User: The target is a bacterial DUF4287 domain-containing protein.

Target sequence: MPADDKPKGPASYFPSIEKTYGHPIEHWLELVRGRTGMKHMELVTWLKTEHRLGHGHANAIVAYALAAKP

Starting minibinder sequence: LSPFEKFEIAKELAKQPLTEGILKKIKKILKEIKKQLKEMIKIRPTQKLKDFKIGVDTLIWLIEKILKDGKQKKKFREMIMGINVQ

Here is the predicted structure of the unmutated complex.
Amino acid sequence: MPADDKPKGPASYFPSIEKTYGHPIEHWLELVRGRTGMKHMELVTWLKTEHRLGHGHANAIVAYALAAKP
Amino acid sequence: LSPFEKFEIAKELAKQPLTEGILKKIKKILKEIKKQLKEMIKIRPTQKLKDFKIGVDTLIWLIEKILKDGKQKKKFREMIMGINVQ
Repeated sequence: MPADDKPKGPASYFPSIEKTYGHPIEHWLELVRGRTGMKHMELVTWLKTEHRLGHGHANAIVAYALAAKP
Repeated sequence: LSPFEKFEIAKELAKQPLTEGILKKIKKILKEIKKQLKEMIKIRPTQKLKDFKIGVDTLIWLIEKILKDGKQKKKFREMIMGINVQ
């Protein structure tokens, strides 16, 4: 449903995330999805400390990865 | 009320069972917060305000998903409570 699935919520920030950190968004989503067993806050903290992402960007990535699984 | 004070109200509501009515109340508050943050960022674009707005946008999106399919309530509660625990 592409016409009804315009970028909203966390996905609206993906272009700025890609520009800021130099990786396609799939890179971050795959990293987060690969760390099974971690809670939302733990994943956000991990992205901030190990990959030096900003808090809001990390939050958007984690929320999308966990809620919008393919 | 300030966006931070409104957010605390939303967090208190999120402690209740996440019925459709409660979720719609929280969504309304979050939309008000978003409007305030947009204006505040125009005046003073701090990273704290930008990060907060991203979190608010994400929470609104999660509520809309829950209202559509009923899933993700636990993840929504974890996220909204975690924003003020850092």

All structures and outcomes discussed here are computed predictions rather than experimental results.

What is the verdict on the binder substitution W61V as a first step?

Model: Strongly detrimental, by prediction. In the starting design, W61 on the binder's helix 3 lies against the target's K8, G9, P10, Y64, A67 and A68. With valine, no reliable bound arrangement emerges. The small side chain probably cannot span the loop and helical residues that the indole ring covers, and the start remains the incumbent.

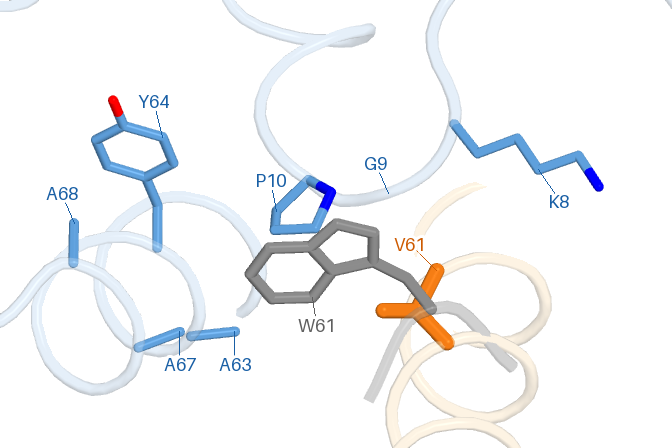
W61V near target K8, G9, P10, Y64 and A67, with the old side chain in gray, the new one in orange and target residues in blue. The close-ups each come from a single predicted structure, whose polar contacts are dashed; the discussion ignores those that don't recur across predictions.

User: Would W61Y bind any differently from the incumbent?

Model: Yes, it is predicted to bind far more weakly. Tyrosine keeps an aromatic ring, yet the binder again has no dependable placement. This suggests that the patch needs the size or shape of tryptophan's fused rings.

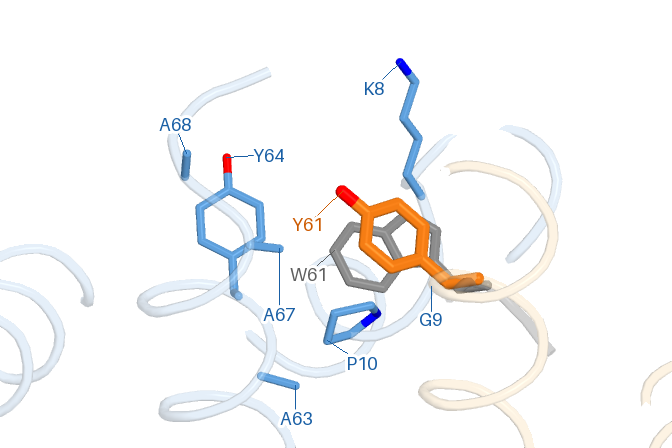
W61Y beside target G9, P10, Y64 and A67.

User: Does W61N+K65A push affinity up or down?

Model: Far down, as modelled. Both the indole and the neighboring K65, which rests on target A67, give way to short side chains, and the complex becomes uncertain. Losing W61 could be enough to explain this, so the cost of K65A is unknown.

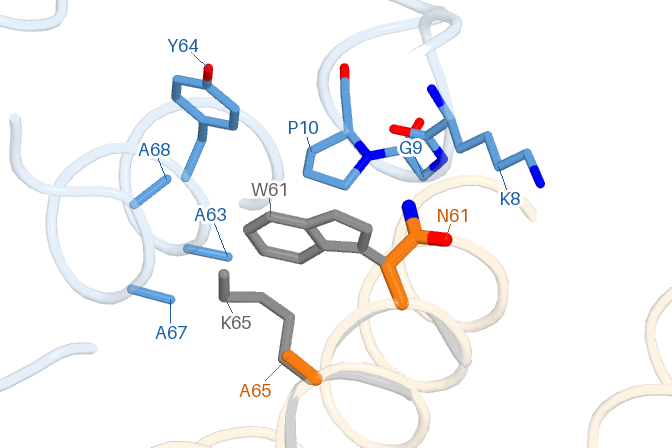
W61N+K65A laid onto the earlier design's pose, near target P10, Y64 and A67.

User: What is the verdict on D51T?

Model: The prediction is strongly detrimental. D51, on binder helix 3, sits against target H55 and G56 and hydrogen bonds to the G56 backbone. The variant has no convincing docked position, perhaps because branched threonine cannot reproduce the carboxylate's reach and geometry.

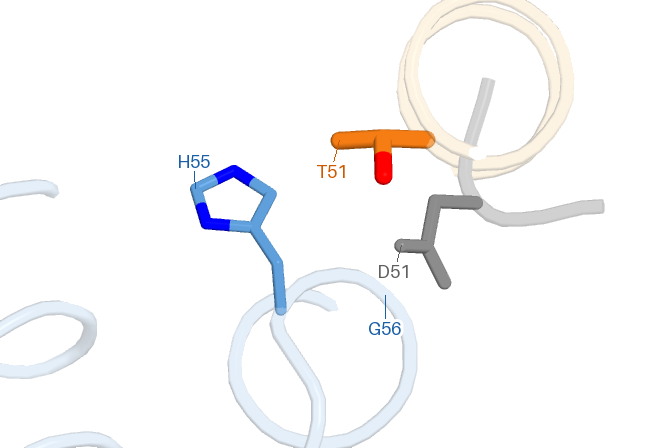
D51T beside target H55 and G56.

User: Would D51N+I54V change how the binder holds the target?

Model: Yes, the expected hold is far weaker. This step removes the charge at position 51 and trims I54, which lies on target Y13 and G56. Both changes are conservative, but together they leave the binding mode unresolved, and either could be responsible.

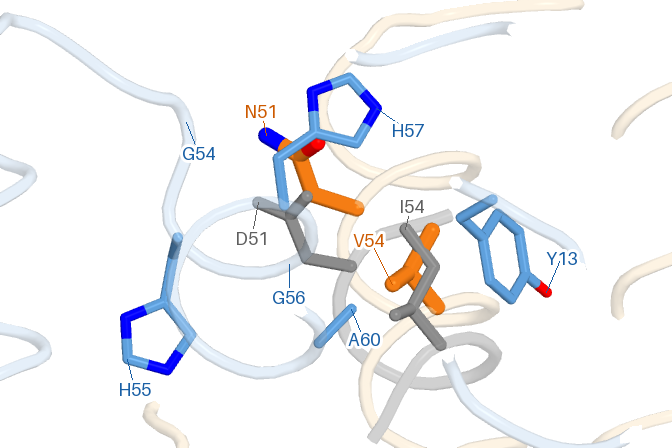
D51N+I54V near target Y13, H55 and G56.

User: Which way does I54Y+K65M move affinity?

Model: Steeply down in the prediction, with no trustworthy complex. Tyrosine may be too bulky for the space I54 fills beside target Y13 and G56. Methionine also removes the charge next to target A67, however, so the effects cannot be separated.

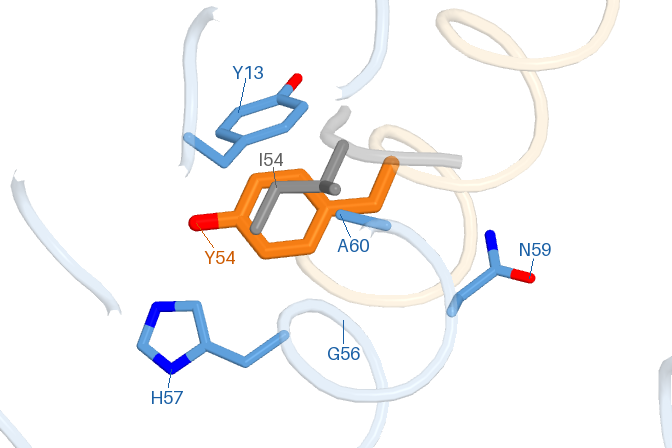
I54Y among target Y13, G56, H57, N59 and A60.

User: And the verdict on M79V+I83N?

Model: Highly beneficial, by prediction, and this becomes the incumbent. On binder helix 4, valine keeps methionine's contact with target H40. In the following loop, I83 grazes target N59, whereas N83 grazes H55.

The clearer changes are elsewhere. Binder E78 now lies against target H40 and hydrogen bonds to its backbone, and binder Q72 bonds to the backbone of target A67, although binder T58 eases away from target P10. A shorter side chain at 79 may let helix 4 settle better, and asparagine may suit the polar surroundings, but neither substitution is tested alone.

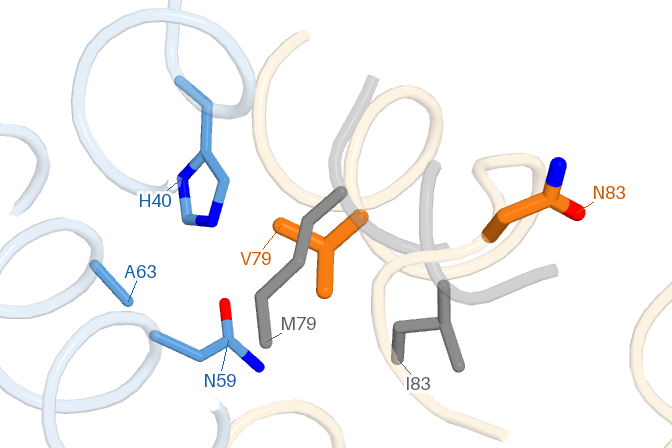
M79V+I83N near target H40, N59 and A63.

User: Would T58Y+V85Q bind differently from this incumbent?

Model: Yes, far more weakly, as computed. Binder T58 lightly brushes target P10, A60 and A63, while V85 in the terminal loop just reaches target H55. The variant cannot be placed reliably. A large ring at 58 might hold helix 3 away from the surface, though V85Q may contribute.

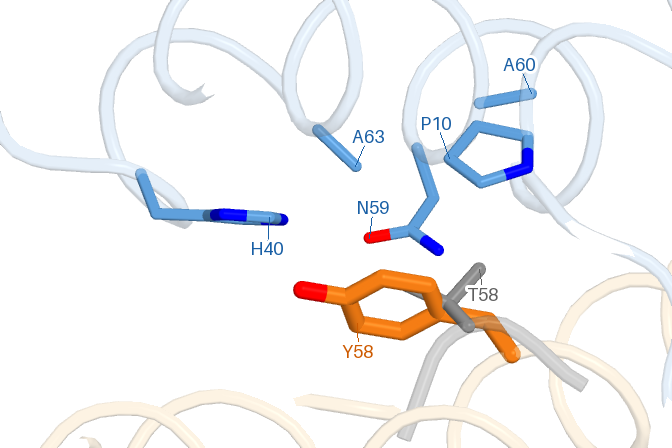
T58Y facing target P10, N59, A60 and A63.

User: Does N84Y send affinity up or down?

Model: Neither, it seems from the prediction. Binder N84 lies on target M41 and uses its own backbone to hydrogen bond to H55. Tyrosine keeps that bond, adds a backbone bond to target N59, and rests on H40 and N59 instead of M41. Binder T58 regains target P10, but binder E78 loses its hold on H40. The gains and losses may cancel, and the incumbent stays.

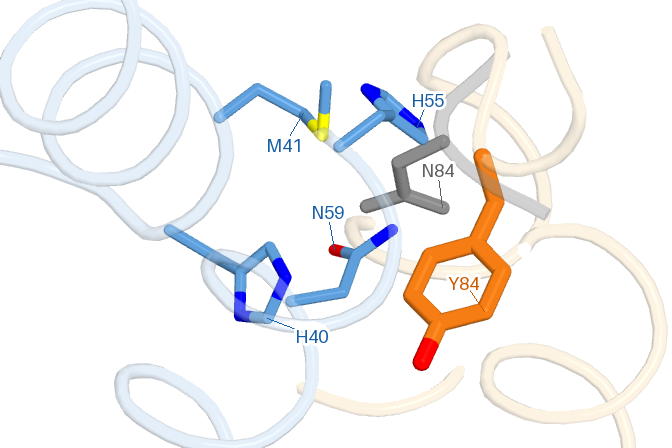
N84Y beside target H40, M41, H55 and N59.

User: What is the verdict on W61A?

Model: Severely detrimental in the model. The incumbent's W61 covers target G9, P10, Y64, A67 and A68. A methyl group presumably leaves most of that surface bare, and no well-defined complex results.

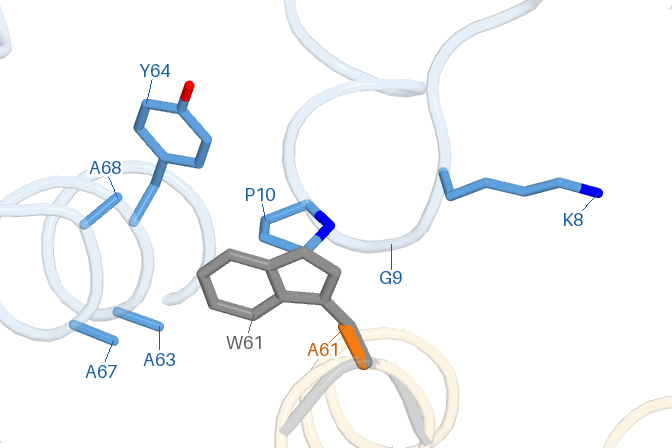
W61A laid onto the earlier design's pose, near target G9, P10, Y64 and A67.

User: Would W61V+N84F make any difference to binding?

Model: Yes, predicted binding is far weaker, and the binder's position is again uncertain. Valine at 61 is already damaging alone in the starting design. Neither the substitutions carried forward nor a phenylalanine replacing N84 beside target M41 appears to compensate.

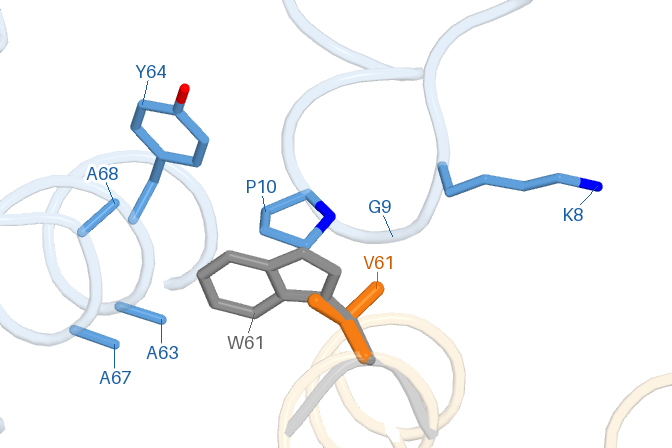
W61V laid onto the earlier design's pose, beside target P10, Y64 and A67.

User: In your view, does G55I+N84V raise or lower affinity?

Model: It raises predicted affinity, and the pair is carried into a new incumbent. G55 on binder helix 3 hardly reaches target N59, whereas isoleucine sits against it. V84 gives up asparagine's contact with target M41 and its backbone bond to H55, which it now only skims. Binder E78 also loses its bond to the target H40 backbone.

Isoleucine plausibly fills a gap and supports the helix better than flexible glycine, but the credit belongs to the pair.

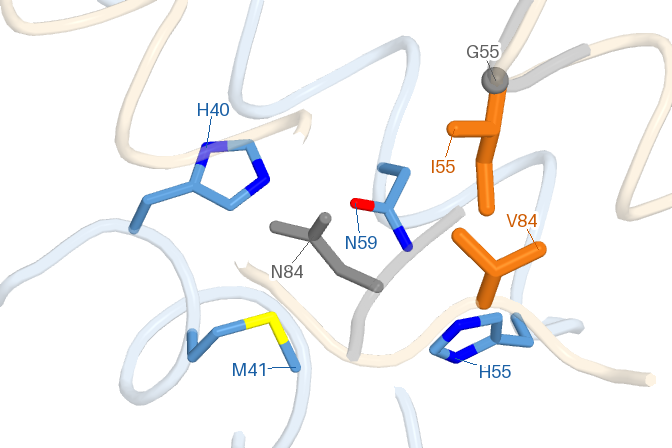
G55I+N84V near target H40, M41, H55 and N59.

User: Your verdict on I54N?

Model: It is expected to be very detrimental. I54 offers a nonpolar surface to target Y13 and G56, and with asparagine there is no credible bound structure. The side chains are broadly similar in size, so this single substitution points to a need for hydrophobic packing.

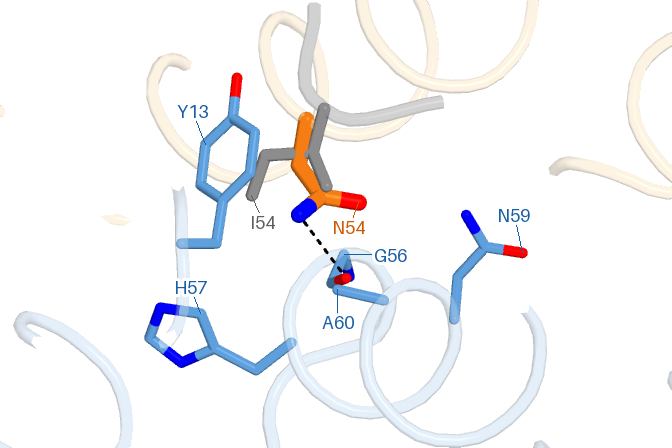
I54N beside target Y13, G56 and A60.

User: Would E78R+N83H bind any differently?

Model: Yes, much more weakly, according to the prediction. Binder E78 rests on target H40, while arginine brings a positive charge close to target K39. Binder N83, whose backbone hydrogen bonds to target H55 in this incumbent, becomes a histidine that only grazes it. Repulsion and the lost bond may both matter, and a new contact between binder K75 and target A67 does not make up the difference.

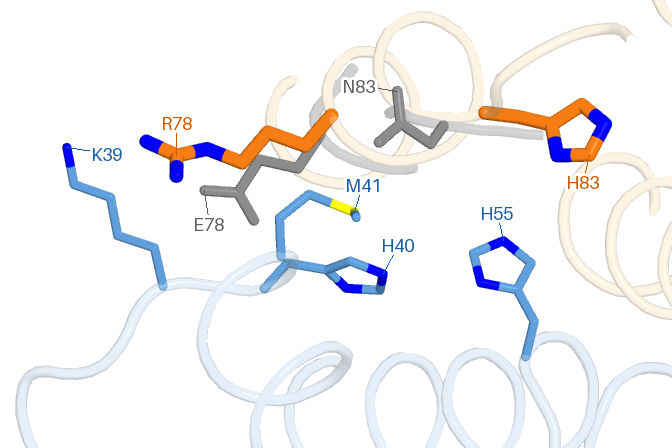
E78R+N83H near target K39, H40 and H55.

User: Is affinity pushed up or down by D57H+T58V?

Model: Sharply down, as computed. Binder D57 touches and hydrogen bonds to target Y13. Histidine keeps both interactions and also reaches target G9, bonding to its backbone. At binder position 58, valine contacts target A60 in place of P10.

Meanwhile, binder K53 loses its bond to Y13, and W61 trades target K8 for A63. Those shifts might reflect a less favorable seating of helix 3, but the contacts do not readily explain so large a drop.

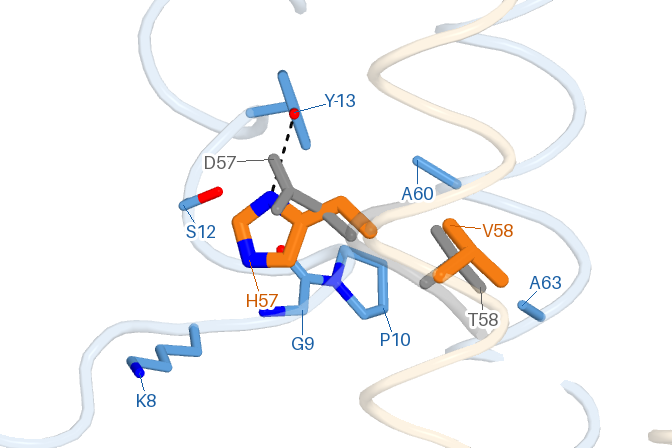
D57H+T58V beside target G9, P10, Y13 and A60.

User: What is the verdict on G82F+V85Y?

Model: Detrimental, by prediction. Phenylalanine on binder helix 4 turns glycine's faint contact with target M41 into real packing, while Y85 loses valine's light touch on target H55 and finds no lasting partner. These contacts leave the decline unexplained, and the incumbent stays.

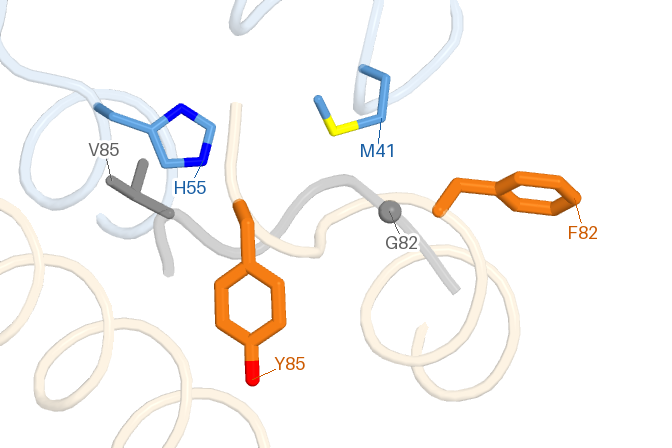
G82F+V85Y near target M41 and H55.

User: Would Q72G+E78D alter binding?

Model: No, predicted binding is essentially unchanged. Glycine removes the binder loop's contact and hydrogen bond with target A67, and the shorter aspartate scarcely reaches target H40. Those interactions therefore look dispensable here, unless the substitutions offset each other. The incumbent keeps Q72 and E78.

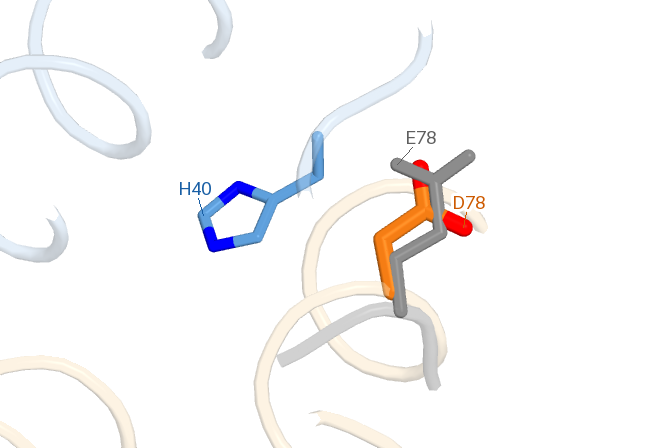
E78D beside target H40.

User: Does K75L move affinity up or down?

Model: Up, in the prediction, making this the incumbent. K75 on binder helix 4 lies against target L66. Leucine keeps that contact and adds target H40 and A67. Its branched hydrocarbon probably fits this largely nonpolar patch better than a flexible, charged lysine.

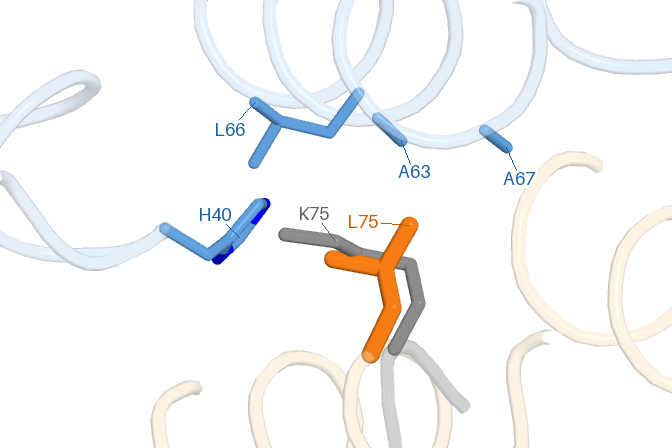
K75L among target H40, A63, L66 and A67.

User: Which design comes out best overall?

Model: The one carrying G55I+K75L+M79V+I83N+N84V. It is predicted to bind far better than the start, and its interface is modelled with confidence.

Final sequence: LSPFEKFEIAKELAKQPLTEGILKKIKKILKEIKKQLKEMIKIRPTQKLKDFKIIVDTLIWLIEKILKDGKQKKLFREVIMGNVVQ

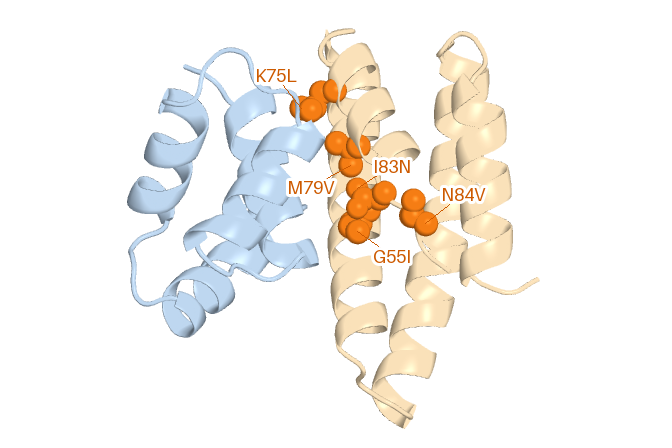
The whole final complex, with the target in pale blue, the binder in pale orange and side chains that differ from the start as orange spheres.

User: What does this target want from a binder?

Model: The predictions favor an interface built on binder helix 3. Tryptophan at 61 spans target K8, G9, P10, Y64 and A67, and no replacement tried is tolerated, even tyrosine. Position 54 favors hydrophobic isoleucine against target Y13 and G56, and position 51 favors aspartate bonded to the G56 backbone. Around these, the best design has binder K53 and D57 bonding to target Y13, I55 on target N59, T58 on target P10 and K65 on target A67, though none of these is tested alone.

On helix 4, the predictions favor leucine at 75 against target H40, L66 and A67. A compact V79 on target H40 and a polar loop residue, N83, which ends up bonding to target H55 and N59, are favored as a pair. Binder positions 72 and 84 appear more permissive.

The predictions argue against shrinking W61, making position 54 polar or putting threonine at 51. Less certainly, since the evidence comes from paired substitutions, they also disfavor bulky rings at 54 or 58 and a positive charge at 78 beside target K39.